Substitutions in a nanobody modelled against a clostridial PPC domain-containing protein

The nanobody covered a surface of a PPC domain-containing protein from Clostridia that comprised an acidic helix, neighbouring glycine-containing loops, and strands bearing both charged and aliphatic side chains. All structures and binding effects described here were computed and would need to be confirmed by experiment.

Target sequence: MLKEYEVKNVYMGRLPYGADLIEELTEIVKEKKIKAGKVTVIGAVKQGVISFYDQEEQEYYDEIFDEKLEIANCTGNISLKDAKPMIHAHISFGNEKGEMFGGHLSSGTIIFAGEYIIEEFAGEPFKRGLDKVTGLTLWE

Starting nanobody: QVQLVESGGALVQPGGSLRLSCAASGFTVSERYVRWYRQAPGKEREWVAGMVSKRGTASYEDSVKGRFTISRDDARNTVYLQMNSLKPEDTAVYYCNVKVEGEYWGQGTQVTVSS

A model of the two together, with the target as the first chain:
Amino acid sequence: MLKEYEVKNVYMGRLPYGADLIEELTEIVKEKKIKAGKVTVIGAVKQGVISFYDQEEQEYYDEIFDEKLEIANCTGNISLKDAKPMIHAHISFGNEKGEMFGGHLSSGTIIFAGEYIIEEFAGEPFKRGLDKVTGLTLWE
Amino acid sequence: QVQLVESGGALVQPGGSLRLSCAASGFTVSERYVRWYRQAPGKEREWVAGMVSKRGTASYEDSVKGRFTISRDDARNTVYLQMNSLKPEDTAVYYCNVKVEGEYWGQGTQVTVSS
Repeated sequence: MLKEYEVKNVYMGRLPYGADLIEELTEIVKEKKIKAGKVTVIGAVKQGVISFYDQEEQEYYDEIFDEKLEIANCTGNISLKDAKPMIHAHISFGNEKGEMFGGHLSSGTIIFAGEYIIEEFAGEPFKRGLDKVTGLTLWE
Repeated sequence: QVQLVESGGALVQPGGSLRLSCAASGFTVSERYVRWYRQAPGKEREWVAGMVSKRGTASYEDSVKGRFTISRDDARNTVYLQMNSLKPEDTAVYYCNVKVEGEYWGQGTQVTVSS
């Protein structure tokens, strides 16, 4: 399935020190009533959390990094789940030695300094539902 | 309506301990990132600690890490800040904070660390 969009508003801003990255972005999206769009973030974090989906067990595992890291890249999309805005994003971290690791962005990544861009799309948003083959909530 | 009510602030001696409470209504504390901030006289409000939703993982400002512990009681819809090894520089009004389609603050509770 393919949907065509036009870009509506574009928002740029700074994330608060000590904020939870995904929850803060979600609050911005809800406040602006954005139902479709793209999110990008760069910056640095006080601690990082990534999730990895085990395709056989159909479960997420978390990895917690209680260390200061760079956000080399964070990219995601905005759509609806149960009629509410949801951000699906992945994040890549870099440590002080330049080693890179990343995964699915979930709660627990805490901002030291963060800068975001949110592109709002005009058009019918995708809606997520349970996909029985993968166990993931995918666009229907 | 979202409300946050802090309590437990007091005068204590250096090296002492206090536990602050943030009683919440209008949202569920386990579903939101609830934070503690503090503001000393003449200074900007600064982030102190956060209680991550779902996971219950805590995060801390470097100056309080190892001395302060944030925790959550879901049955009472309350977040706590246990403060140990208190120093004069911890003297401030302590606020809890949440974002639920808007930013909300409590009225604050005064902590004074003095001999």

Residues were numbered sequentially along each chain, not by an antibody scheme. All substitutions were in the binder, and each variant was built from, and compared with, the best design so far.

1. Computed ranking of Y to Q at position 33 (CDR1), with S to T at 53 and S to K at 59 (both CDR2), placed the variant far below the starting design. No reliable pose emerged. Y33 had rested against target G18, A19, D20 and I110 and hydrogen-bonded to the G18 backbone. Glutamine probably could not replace that broad ring, although the other substitutions may have contributed.

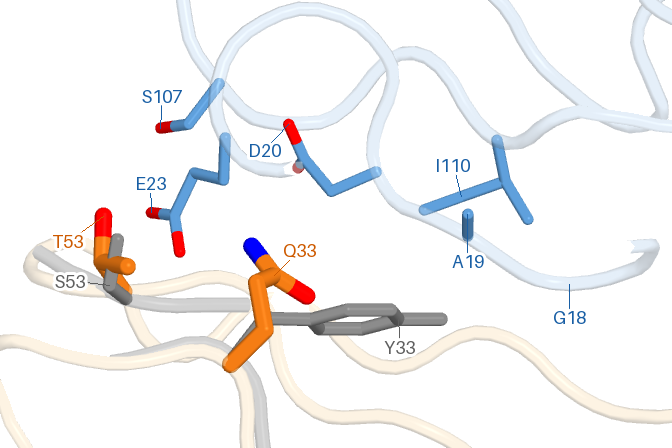
Y to Q at 33 and S to T at 53, overlaid on the earlier pose near target G18, A19, D20 and E23, with old side chains gray, new ones orange and target residues blue. Each close-up shows one of several predicted models, with close polar atoms joined by dashes; the description keeps to bonds found in a majority of the models.

2. Predicted affinity for R to N at position 35 (CDR1), S to K at 53 and V to N at 100 (CDR3) declined sharply, and the binding mode became uncertain. R35 had formed a salt bridge with target E24, which neutral asparagine could not reproduce. S53 had hydrogen-bonded to target E23, whereas V100 had only grazed the target.

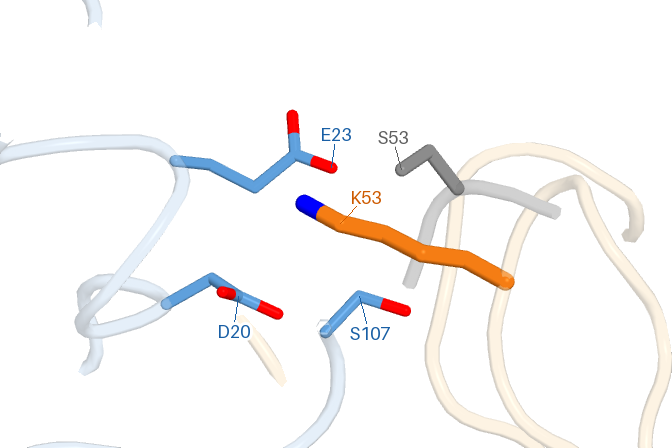
S to K at 53, with target D20, E23 and S107.

3. R to I at position 32 (CDR1), R to Y at 35 and G to S at 102 (CDR3) greatly weakened predicted binding, leaving no dependable pose. The arginines had paired with target E27 and E24, respectively, so removing both plausibly cost much of the attraction to the acidic helix.

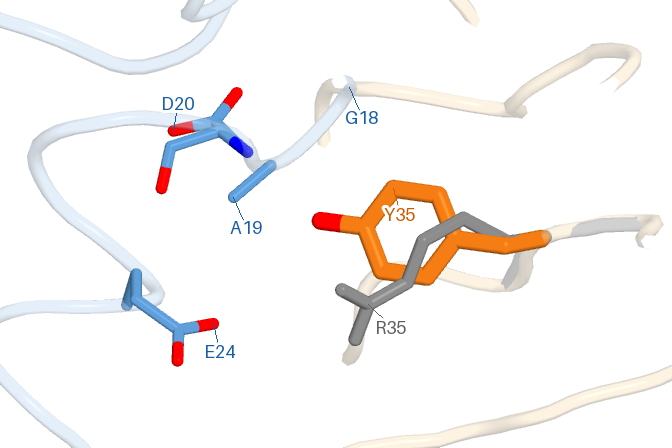
R to Y at 35, overlaid on the earlier pose near target D20 and E24.

4. Modelling of S to H at position 53 with S to T at 59 placed the variant about level with the starting design. H53 hydrogen-bonded to target S107 instead of E23, and T59 touched target Q47 as well as I110. Binder K54 gained a salt bridge with target D62, while binder W47 lost contact with I110. These changes apparently offset one another, and neither substitution was kept.

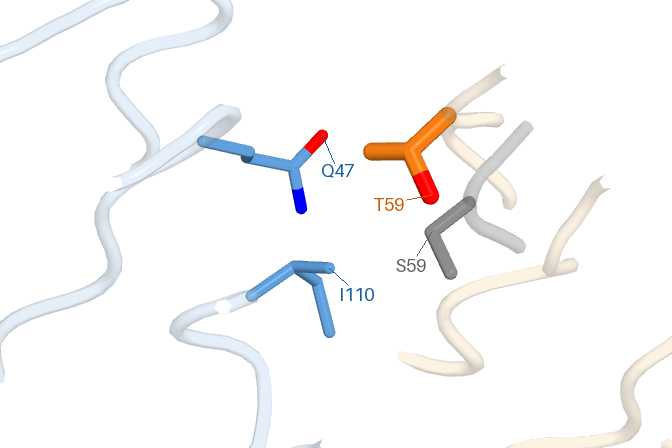
S to T at 59, with target Q47 and I110.

5. Predicted affinity for R to E at position 35, A to S at 58 (CDR2) and E to H at 101 (CDR3) fell steeply, and the complex could not be modelled with confidence. Reversing the charge that had faced target E24 probably introduced repulsion. A58 had scarcely touched target Q47, and E101 had bonded to target E27 through its backbone.

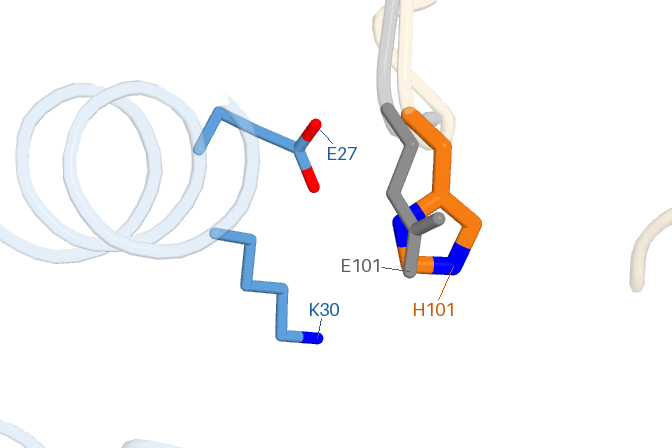
E to H at 101, overlaid on the earlier pose near target E27 and K30.

6. A to P at position 58 with E to L at 101 markedly weakened predicted binding and gave no trustworthy pose. The original side-chain contacts offered little explanation. Proline, which restricts the backbone and lacks an amide hydrogen, may have distorted the end of CDR2.

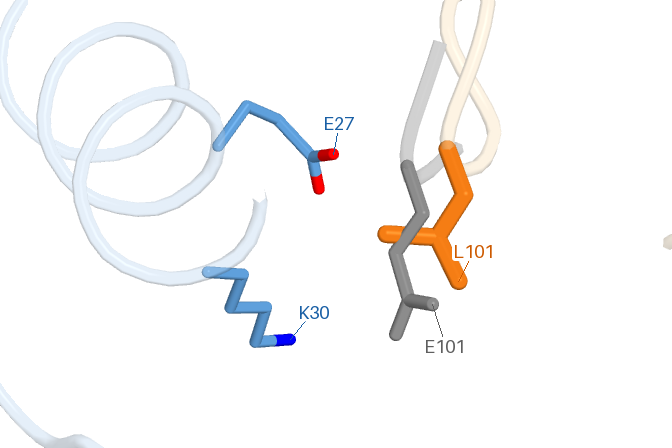
E to L at 101, with target E27 and K30.

7. Computed ranking of R to K at position 32 with Y to L at 33 put the variant well below the starting design, with its placement unresolved. Lysine preserved the charge facing target E27, so the likelier cause was leucine, which had neither the flat ring nor the hydroxyl that Y33 had presented to the target loop around G18.

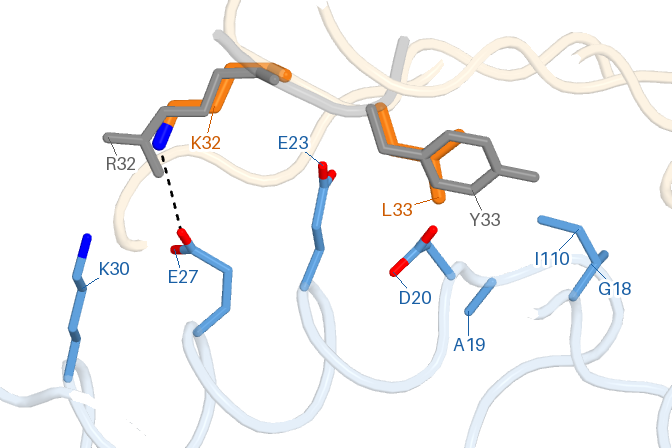
R to K at 32 and Y to L at 33, with target G18, A19, D20, E27 and K30.

8. Predicted affinity for E to K at position 31 (CDR1), R to N at 32 and T to E at 57 (CDR2) dropped heavily, again without a reliable pose. Binder E31 had made no stable contact, and T57 had only brushed target Q47. The salt bridge from R32 to target E27 was forfeited and a charge was placed near the target's strands, but these effects could not be separated.

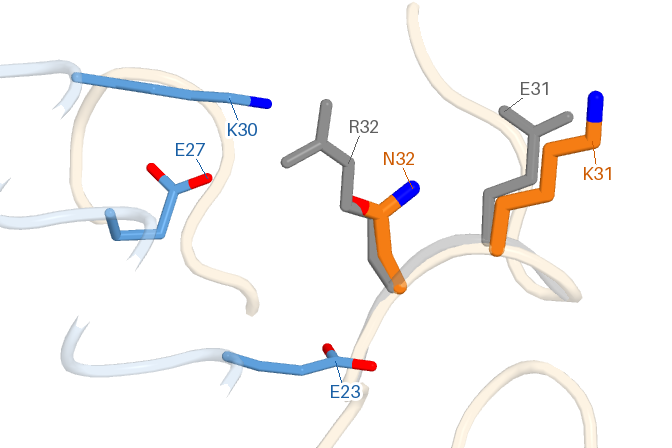
E to K at 31 and R to N at 32, overlaid on the earlier pose near target E23, E27 and K30.

9. Y to V at position 33 with A to P at 58 severely weakened predicted binding, and no convincing complex formed. Valine was probably too short to span target G18 to D20 and I110 as tyrosine had. Both positions had already featured in large declines, so either could have been responsible.

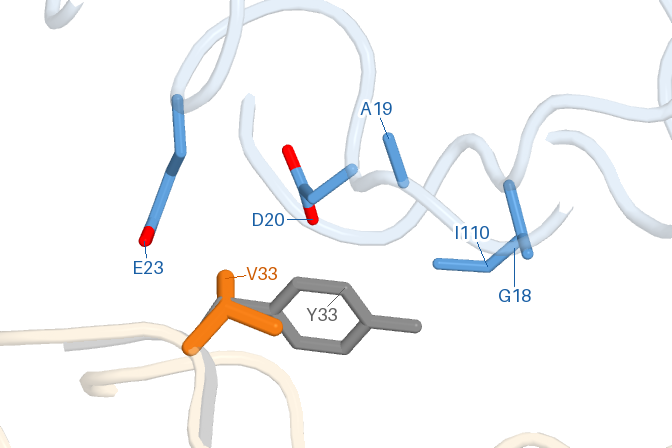
Y to V at 33, overlaid on the earlier pose near target G18, A19, D20 and I110.

10. Modelling of S to R at position 30 (CDR1) with K to Y at 99 (CDR3) ranked the variant far below the starting design and left its pose in doubt. S30 had lacked a steady contact, whereas K99 had lain against target E24 and E27 and formed a salt bridge with E24. Loss of that charge was the more plausible cause.

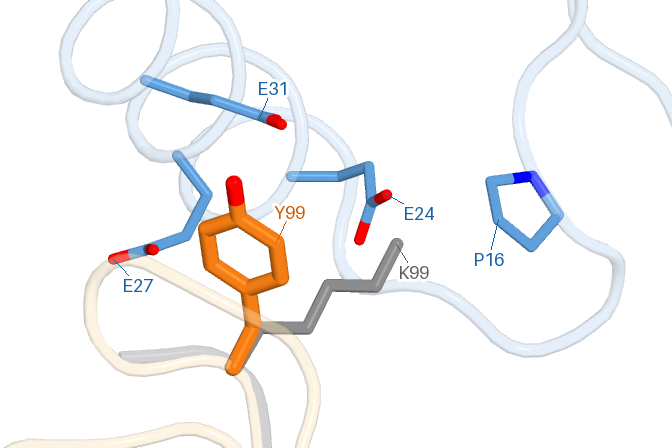
K to Y at 99, overlaid on the earlier pose near target E24, E27 and E31.

11. Predicted affinity for V to S at position 52 (CDR2) with K to R at 99 improved greatly, and this became the best design so far. Valine had simply rested against target S107 and G108, whereas serine hydrogen-bonded to target D20 and the G108 backbone. Arginine, with its broader charged group, bridged target E31 as well as E24. Binder T57 also settled against G108, and the backbones of binder S53 and A58 bonded to target E23 and Q47. Either substitution, or both, may have driven the gain.

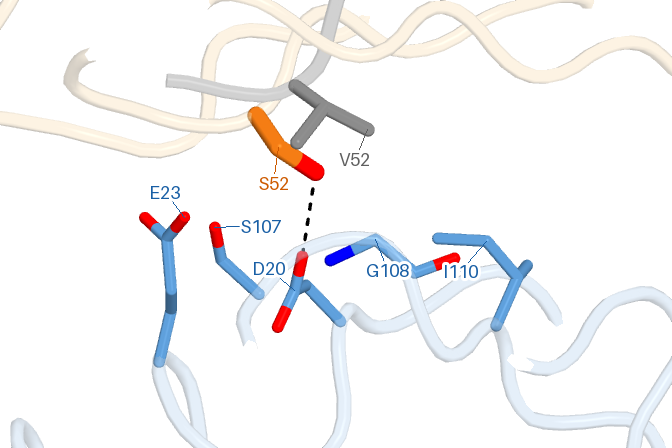
V to S at 52, with target D20, S107 and G108.

12. T to I at position 57 strengthened predicted binding and was carried forward. Threonine had packed against target G108, while isoleucine also reached target V49 and I64. Covering this hydrophobic patch probably explained the gain, despite looser packing of binder R55 against target D62.

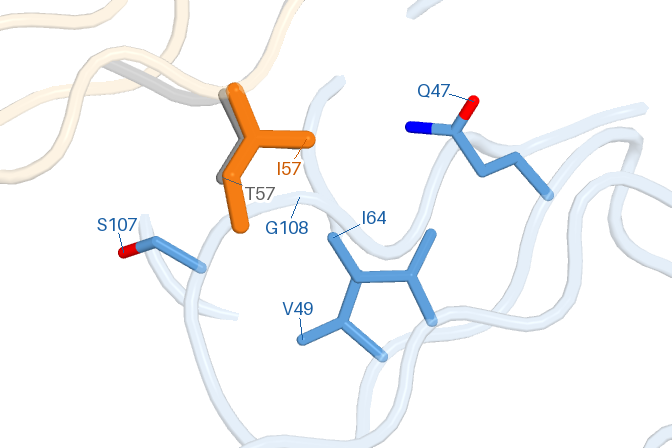
T to I at 57, with target V49, I64 and G108.

13. Computed ranking of E to L at position 101 placed it level with the best design so far, and it was not adopted. Leucine retained the backbone hydrogen bond to target E27 and the packing against target K30 and E31, so the carboxylate appeared dispensable. This pointed to proline as the problem in variant 6, although the background differed.

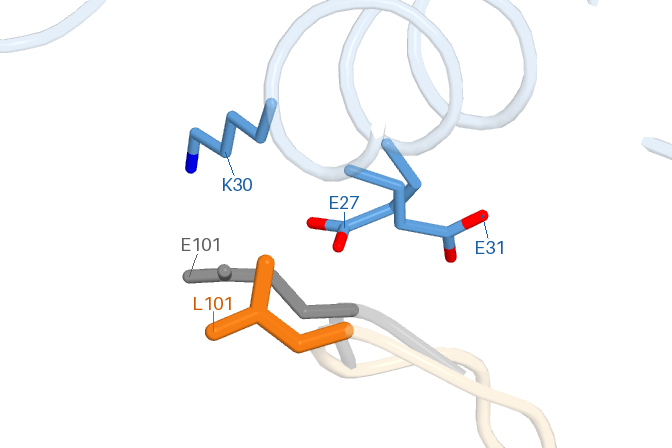
E to L at 101, with target E27, K30 and E31.

14. Predicted affinity for R to Y at position 32, R to K at 55 (CDR2) and A to T at 58 improved, and all three were kept. Y32 packed against target E27, giving up a salt bridge but also removing a positive charge near target K30, possibly a favourable exchange. K55 preserved the salt bridge with target D62, and T58 the backbone bond to target Q47. Their individual contributions were not isolated.

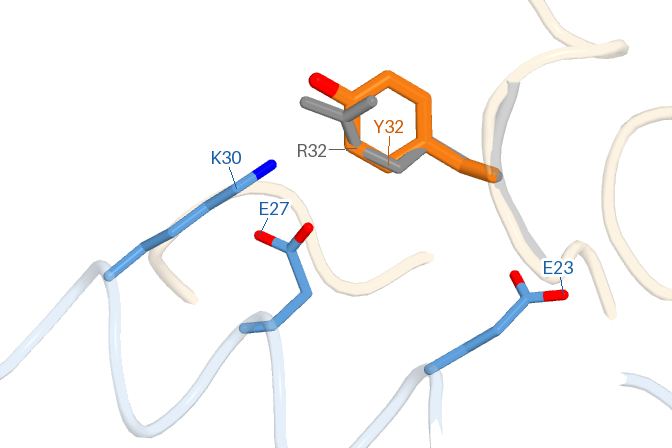
R to Y at 32, with target E23, E27 and K30.

15. R to Y at position 99 with E to L at 101 weakened predicted binding. Y99 still touched target E27 but lost arginine's salt bridges with target E24 and E31 and its packing against I28. The backbone bond from binder G102 to target E31 also disappeared. Since L101 had been neutral in variant 13, position 99 was probably responsible.

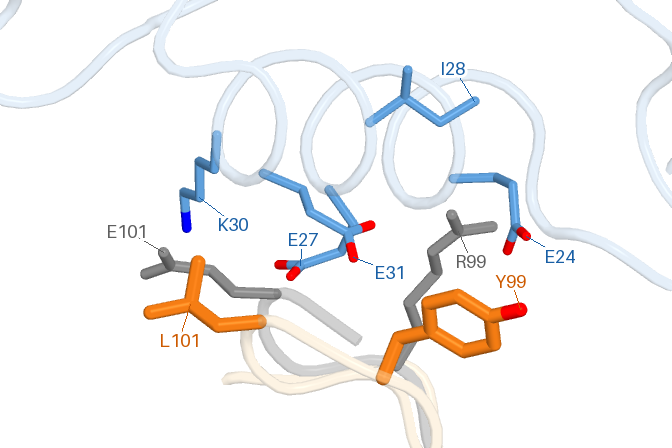
R to Y at 99 and E to L at 101, with target E24, E27, I28, K30 and E31.

16. Modelling of R to L at position 35, K to R at 55 and S to R at 59 placed the variant far below the best design so far, with no credible pose. Arginine at 55 had been accommodated earlier. Losing the salt bridge from R35 to target E24, or crowding target I110 with a long charged residue at 59, was the more likely cause.

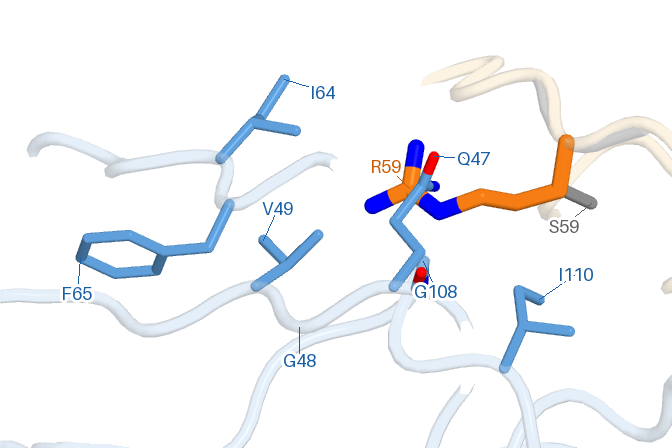
S to R at 59, overlaid on the earlier pose near target Q47, V49 and I110.

Variant 14 was the best design overall, carrying Y32, S52, K55, I57, T58 and R99. It had a confidently modelled interface and was predicted to bind far better than the starting nanobody.

Final nanobody: QVQLVESGGALVQPGGSLRLSCAASGFTVSEYYVRWYRQAPGKEREWVAGMSSKKGITSYEDSVKGRFTISRDDARNTVYLQMNSLKPEDTAVYYCNVRVEGEYWGQGTQVTVSS

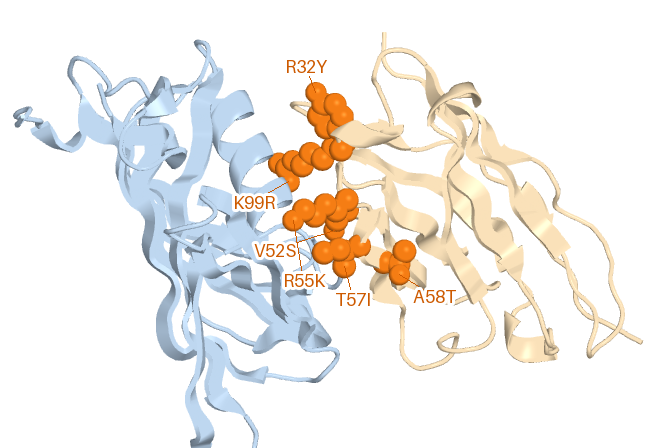
The final complex, with the target pale blue, the binder pale orange and side chains that differ from the start as orange spheres.

The predictions favoured positive charge facing the target's acidic helix, with arginine at binder position 35 for target E24 and at 99 for target E24 and E31. They also favoured tyrosine at 33 over the target's G18 loop, a small hydrogen-bonding residue at 52 beside target D20, and an aliphatic residue at 57 against target V49 and I64. Lysine or arginine at 55 paired with target D62. In the binder's untested framework positions, W47 packed against target Y17 and I110, while E61, D62 and K65 formed salt bridges with target K46, K68 and D66.

Position 32 accepted tyrosine, and 101 tolerated leucine. The predictions argued against replacing Y33 or R35, removing the charge at 99, and placing proline at 58 or a long basic residue at 59, although each of these was tested only alongside other substitutions.